Scientist: The starting design is a nanobody against a Roadblock/LAMTOR2 domain-containing protein from Ferroglobus.

Target: MRSKIAGILEPIAEDEAIAGVVLYRIDGTLIYSKLKRDPKLVLALHNLEEQIKSMLYYIFTRNLKDSVIETADFRFDLRPISKTLVLGIIYYPSHYHKLDVDIKTIINNLRSYLF

Nanobody: EVQLVESGGGLVQPGGSLRLSCAASGRTDSLQIMAWFRQAPGQEREFVAGIVILQGTTLYADSVRGRFTNSRDNSKNTLYLQMNSLRAEDTAVYYCAADATFVLDEPSDPSEYEYWGQGTLVTVSS

Predicted complex (target, then binder):
Amino acid sequence: MRSKIAGILEPIAEDEAIAGVVLYRIDGTLIYSKLKRDPKLVLALHNLEEQIKSMLYYIFTRNLKDSVIETADFRFDLRPISKTLVLGIIYYPSHYHKLDVDIKTIINNLRSYLF
Amino acid sequence: EVQLVESGGGLVQPGGSLRLSCAASGRTDSLQIMAWFRQAPGQEREFVAGIVILQGTTLYADSVRGRFTNSRDNSKNTLYLQMNSLRAEDTAVYYCAADATFVLDEPSDPSEYEYWGQGTLVTVSS
């Protein structure tokens, strides 16, 4: 039986334009992750670990709405969905025009389930 | 496709130690969680320990906390379970499991894992 969080986020994670989806608690704890099969992506996340932690800190302390880290291969969008949870959506920049999923609706569904 | 192969099971006396290995091969780049489960005769599969691939965080069932150590070789796709202070109730077939999706609140549910090894028998007996 799959988690409800995973069921809600799966359409984002499966979209052709999306390399991966992560959900962080504001303290840096990973709540959910699903990545495409891409060794560059795992390496990129490892290399950006400290920057992601810093962004979560500033999202909390500065009440940031959206935060973005873009590398040559990936665009990392960090979006607060509550005071304690931040959704990370990882795009392939070259596939951005192929985005088919309604991310806003899925985020609203996730909020409705969690809160 | 991911294949998981366990090894290292055997017979050991109470208080002894044993180290299990799980070799992962195939398309392992998307794995987010690897875990050990065990199944004693007549029982459901029980979560033992897990490792969250992206953060290296280990998760333990209360029954093994402090006695078992879960670890992963960064240069290989190999998961290890070091089992110390073994007890008769640790007797079971131990299974390696993995999945491309991680959710923090669900690592103990066997239905959340797509990939499974064949199992390796651990017997703790005098």

How does it sit?

Colleague: All structures and outcomes here are computed estimates, not measurements. Numbering sequentially along each chain, the binder's CDR3 runs along a target strand, making backbone hydrogen bonds to Ile31 and Ser33. CDR2 meets the target's Leu30, Leu35 and Leu45, while CDR1 reaches its Ser33, Leu35 and the Arg37 loop. Each round is compared with the reference, the best design so far.

Scientist: What happens with proline in place of Phe102 in the binder's CDR3?

Colleague: Phe102 lies against the target's Leu30 and Ile31 and pairs its backbone with Ser33. The variant ranks far lower, with no dependable binding pose. Proline lacks both an aromatic ring and a backbone NH, so it probably disrupts packing and strand pairing together.

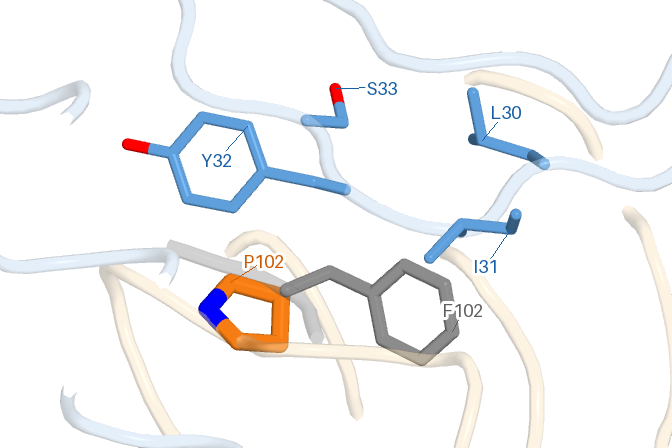
Proline in place of Phe102 near target Leu30 to Ser33, with the old side chain gray, the new one orange and target residues blue. Each close-up shows one of several predicted models, with close polar atoms joined by dashes; some don't hold up in repeat predictions, and the text doesn't count them.

Scientist: And aspartate in place of Thr101, with isoleucine in place of Val103?

Colleague: Both original CDR3 residues touch the target's Tyr32; the threonine also hydrogen-bonds to its Lys34, and the valine meets its Ser3. The pair scores far below the reference, and again the nanobody cannot be placed reliably. Aspartate may suit an extended strand poorly, or isoleucine may crowd it, but their effects cannot be separated.

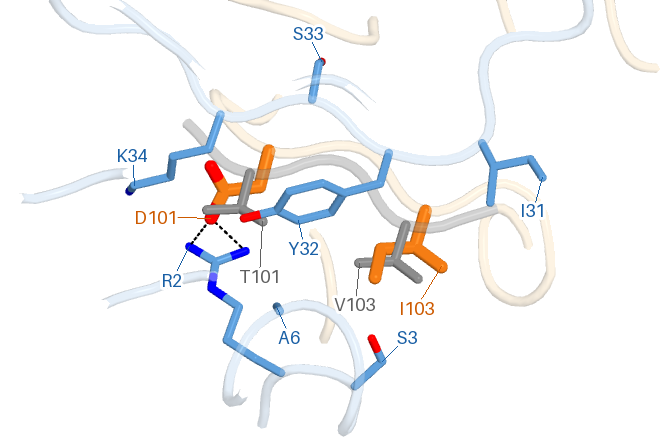
Aspartate in place of Thr101 and isoleucine in place of Val103, with target residues including Ser3, Tyr32 and Lys34.

Scientist: Next come histidine in place of Gln55, aspartate in place of Glu106 and tyrosine in place of Glu112.

Colleague: Gln55, in CDR2, hydrogen-bonds to the target backbone at Gly28 and Leu30. In CDR3, Glu106 touches target Ser3, and Glu112 bonds to the target backbone at Arg2 and Ser3. This combination is inferior by the score. Histidine still touches Leu30, tyrosine rests on Arg2 and Ser3, and aspartate only grazes Arg2. Both sets of hydrogen bonds are gone, a plausible shared cause.

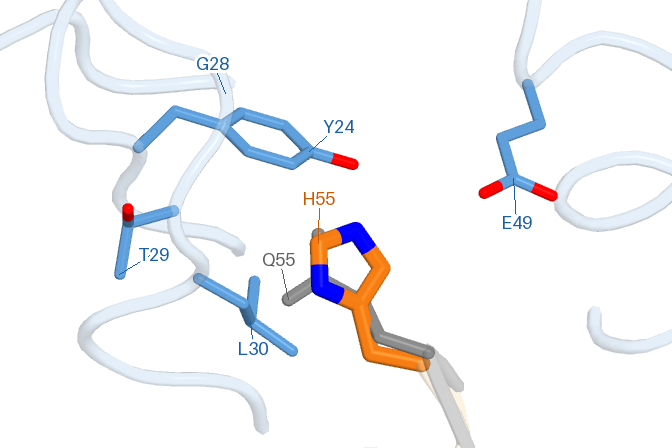
Histidine in place of Gln55, with target residues including Gly28 and Leu30.

Scientist: What about valine in place of Leu54 and arginine in place of Ser111?

Colleague: Leu54, in CDR2, nestles among the target's Leu30, Leu35 and Leu45, and Ser111, in CDR3, bonds to the backbone of target Met1. Together the substitutions are predicted to be very harmful. The shorter valine misses Leu35, and arginine loses the Met1 bond. Either loss could matter, and a new salt bridge from binder Asp99 to target Arg2 does not compensate.

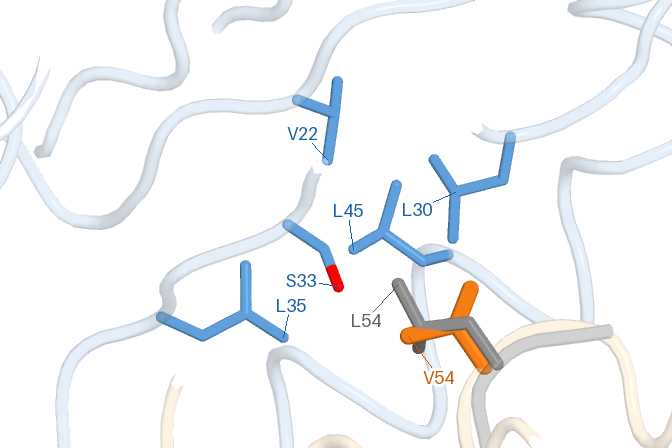
Valine in place of Leu54, with target residues including Leu30, Leu35 and Leu45.

Scientist: The starting design is still the reference, then. How does it take tryptophan in place of Arg27 and glutamate in place of Ala100?

Colleague: Arg27, in CDR1, sits against the target's Arg37, two positive charges together. Ala100, in CDR3, just brushes target Ser33 to Leu35. This design ranks higher and becomes the reference. Tryptophan contacts target Arg37 and Pro39, and glutamate forms a salt bridge with Arg37. Binder Tyr115 gains a hydrogen bond to that arginine, while binder Asp29 loses touch with it. Trading repulsion for attraction probably helps, though neither substitution can be credited alone.

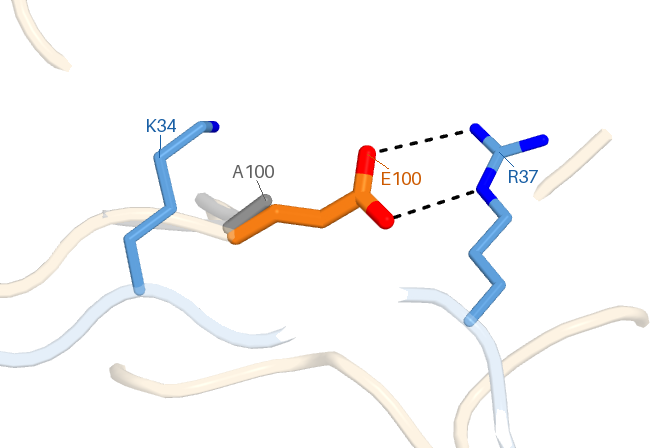
Glutamate in place of Ala100, with target Lys34 and Arg37.

Scientist: On that design, what does phenylalanine in place of Asp29 do?

Colleague: This CDR1 aspartate now touches only the target's Pro39. The substitution is predicted to be harmless, with no real gain, so the reference stays. The ring spreads across target Arg37, Asp38 and Pro39, but extra contact with this loop apparently adds little.

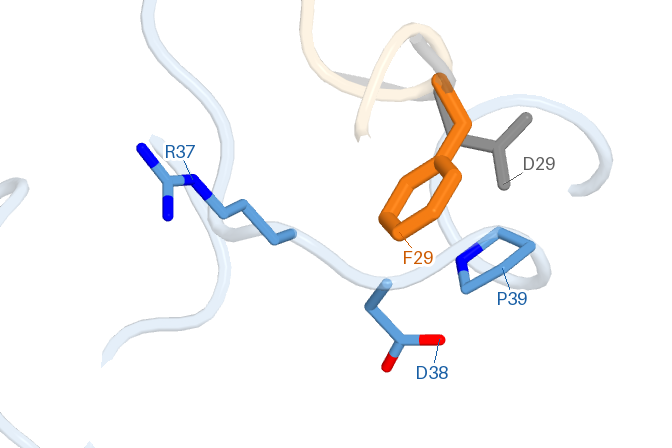
Phenylalanine in place of Asp29, with target Arg37, Asp38 and Pro39.

Scientist: Take leucine in place of Gln32, tryptophan in place of Glu100 and aspartate in place of Glu112.

Colleague: The binder's Gln32, in CDR1, hydrogen-bonds to target Ser33 and touches Leu35. Glu100 holds the bridge to target Arg37, and Glu112 now simply leans on target Arg2. The trio ranks much lower. Leucine and tryptophan keep their neighbors but lose the hydrogen bond and the bridge, and binder Trp27 leaves Arg37. Those losses seem to outweigh aspartate's new salt bridge with Arg2 and some added CDR3 packing.

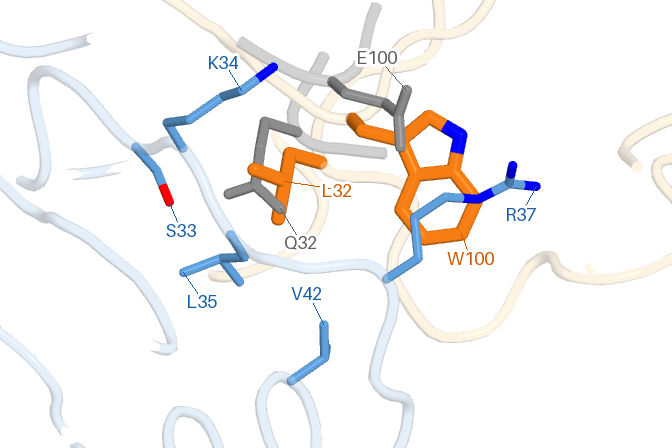
Leucine in place of Gln32 and tryptophan in place of Glu100, with target residues including Ser33, Leu35 and Arg37.

Scientist: How about isoleucine in place of Phe102?

Colleague: With the phenylalanine covering target Leu30 and Ile31, the reference is superior by the score, and we keep it. Isoleucine preserves the backbone bond to target Ser33 but trades Ile31 for contact with Tyr32 and Ser33. Nearby contacts shift too: binder Leu54 leaves target Leu30, and binder Thr101 loses its bond to target Lys34. A branched side chain seems to fit here less well than a flat ring.

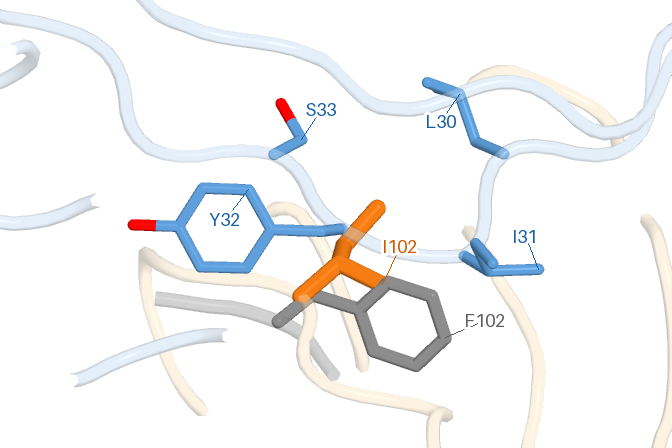
Isoleucine in place of Phe102, with target Leu30 to Ser33.

Scientist: And alanine in place of Leu104?

Colleague: That CDR3 leucine touches the target's Ile31 and pairs with its backbone. Alanine scores above the reference and is carried forward. It keeps both interactions, and binder Asp105 gains a hydrogen bond to target Ser3. The position appears to work mainly through its backbone, and less bulk may let the loop settle.

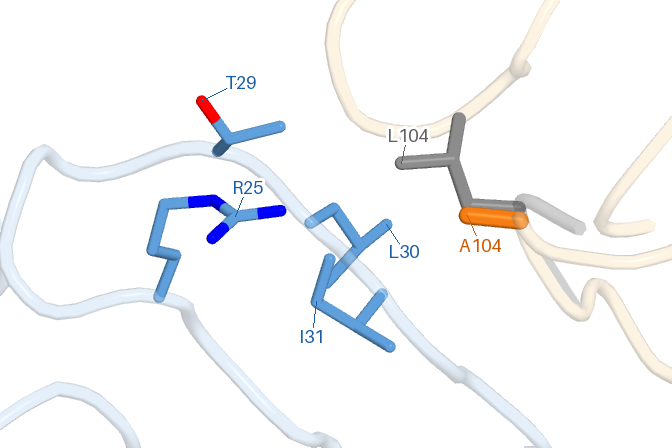
Alanine in place of Leu104, with target Arg25, Thr29, Leu30 and Ile31.

Scientist: What follows from phenylalanine in place of Trp27, glycine in place of Ser30 and tyrosine in place of Pro107?

Colleague: The binder's Trp27 and Ser30 both rest against target Arg37, while Pro107, in CDR3, has no lasting target contact. The set is predicted to be helpful and gives us a new reference. Phenylalanine stays on Arg37 and binder Asp29 returns to it, but glycine merely skims that loop and tyrosine makes no steady contact. These contacts do not clearly explain the gain.

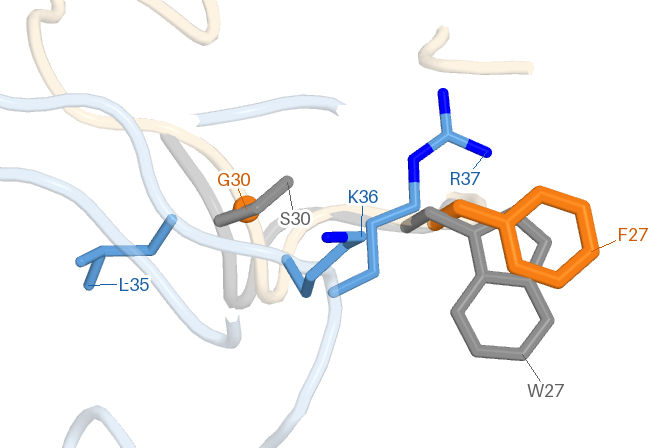
Glycine in place of Ser30 and phenylalanine in place of Trp27, with target Leu35, Lys36 and Arg37.

Scientist: Does alanine in place of Asp105 matter?

Colleague: In this reference, the CDR3 aspartate only grazes target Ser3. The variant ranks about level and is not kept. Alanine has no regular contact with the target, so the aspartate was probably contributing little.

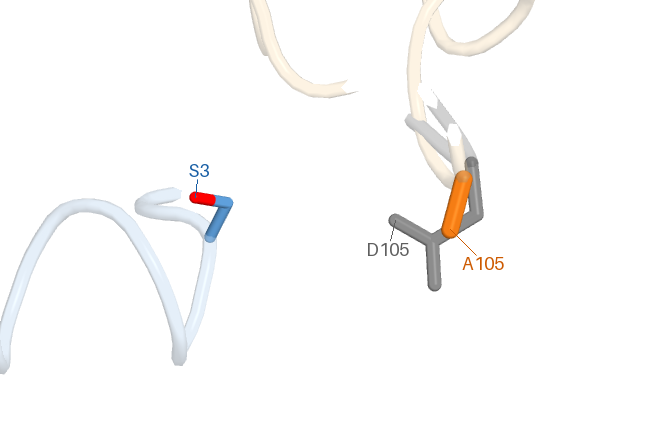
Alanine in place of Asp105, with target Ser3.

Scientist: What about leucine in place of Gln32, by itself?

Colleague: The glutamine still bonds to target Ser33 and touches Leu35. Alone, the substitution scores far below the reference. Leucine contacts target Ser33, Lys34 and Leu35, yet cannot make the hydrogen bond, which is the likely cost. A salt bridge from the binder's framework Glu1 to target Arg37 also disappears.

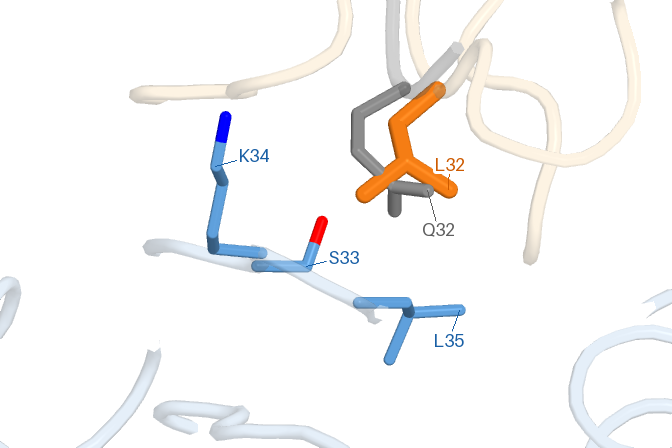
Leucine in place of Gln32, with target Ser33, Lys34 and Leu35.

Scientist: Consider leucine in place of Phe102, with asparagine in place of Asp105.

Colleague: The ring lies on target Leu30 and Ile31, and the aspartate hardly reaches target Ser3. This pair ranks lower. Leucine retains Leu30 and the backbone bond to target Ser33 but loses Ile31, while asparagine has no steady partner. Since alanine was tolerated at 105, I suspect the leucine, though it is not isolated here.

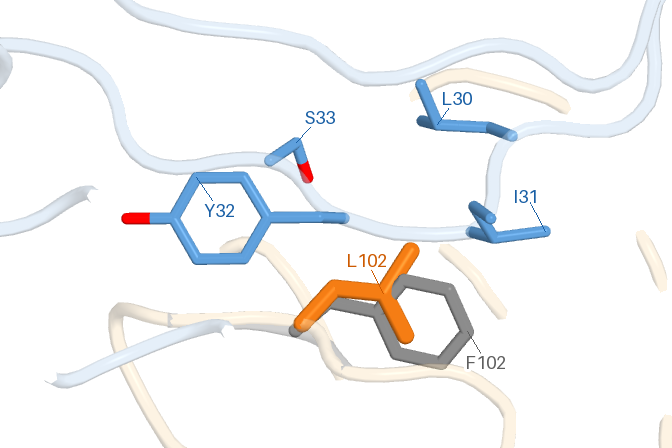
Leucine in place of Phe102, with target Leu30 to Ser33.

Scientist: How do glutamine in place of Phe27 and glutamate in place of Asp29 fare?

Colleague: Both CDR1 residues touch target Arg37, and the aspartate also meets Pro39. The design scores about the same, leaving the reference unchanged. Glutamine adds a hydrogen bond to Arg37 and glutamate keeps the aspartate's contacts, while the binder's Glu1 bridge is lost. These changes may cancel, or each may simply matter little.

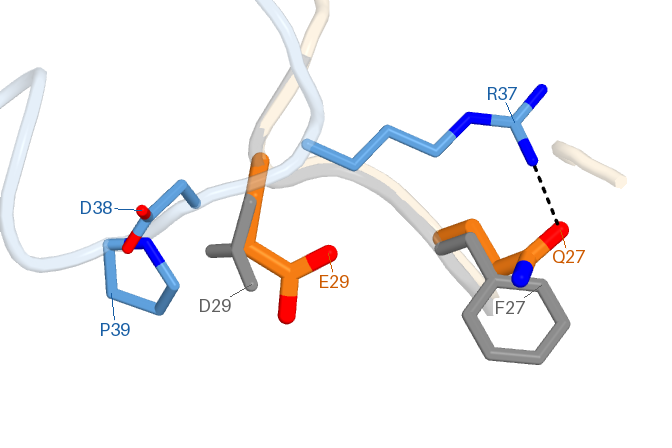
Glutamate in place of Asp29 and glutamine in place of Phe27, with target Arg37, Asp38 and Pro39.

Scientist: And glycine in place of Phe102?

Colleague: That removes the side chain covering target Leu30 and Ile31, and the result is greatly inferior by the score. The backbone bond to target Ser33 survives, but the packing vanishes, and binder Asp29 slips off target Arg37. Strand pairing alone appears insufficient at this position.

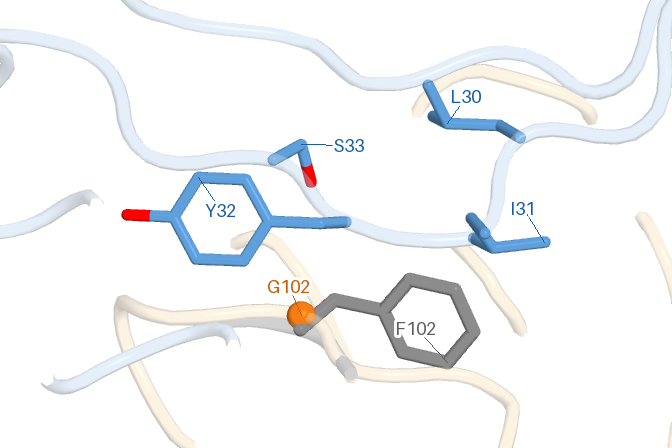
Glycine in place of Phe102, with target Leu30 to Ser33.

Scientist: Which design is best overall?

Colleague: The reference carrying Phe27, Gly30, Glu100, Ala104 and Tyr107. It ranks far higher than the start, and its predicted interface is confident.

Its sequence is: EVQLVESGGGLVQPGGSLRLSCAASGFTDGLQIMAWFRQAPGQEREFVAGIVILQGTTLYADSVRGRFTNSRDNSKNTLYLQMNSLRAEDTAVYYCAADETFVADEYSDPSEYEYWGQGTLVTVSS

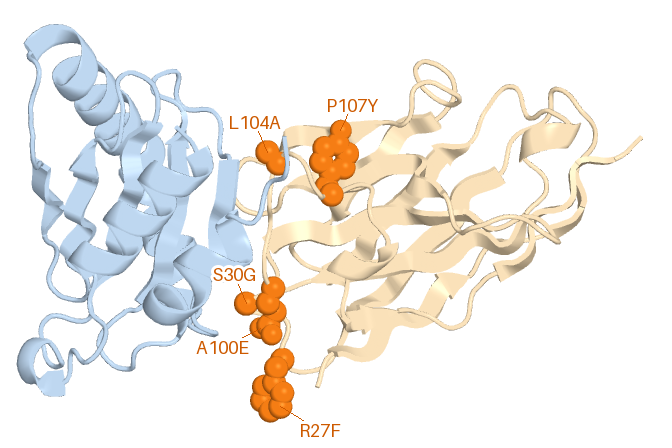
The whole final complex, with the target pale blue, the binder pale orange and side chains that differ from the start as orange spheres.

Scientist: So what does this target want from a binder?

Colleague: The predictions favor a CDR3 paired with the target backbone at Ile31 and Ser33. On the binder, that goes with phenylalanine at 102 to cover target Leu30 and Ile31, alanine rather than leucine at 104, and glutamine at 32 to hydrogen-bond with target Ser33. Around target Arg37, they favor an uncharged residue at binder position 27 and glutamate at 100, although those arrived together. Binder Leu54, Gln55, Thr101 and Val103 look worth keeping for their packing and hydrogen bonds, on evidence from combined substitutions only, while positions 29 and 105 seem tolerant. The predictions argue against proline, glycine or aliphatic replacements at 102, leucine at 32, and probably a positive charge facing the target's Arg37.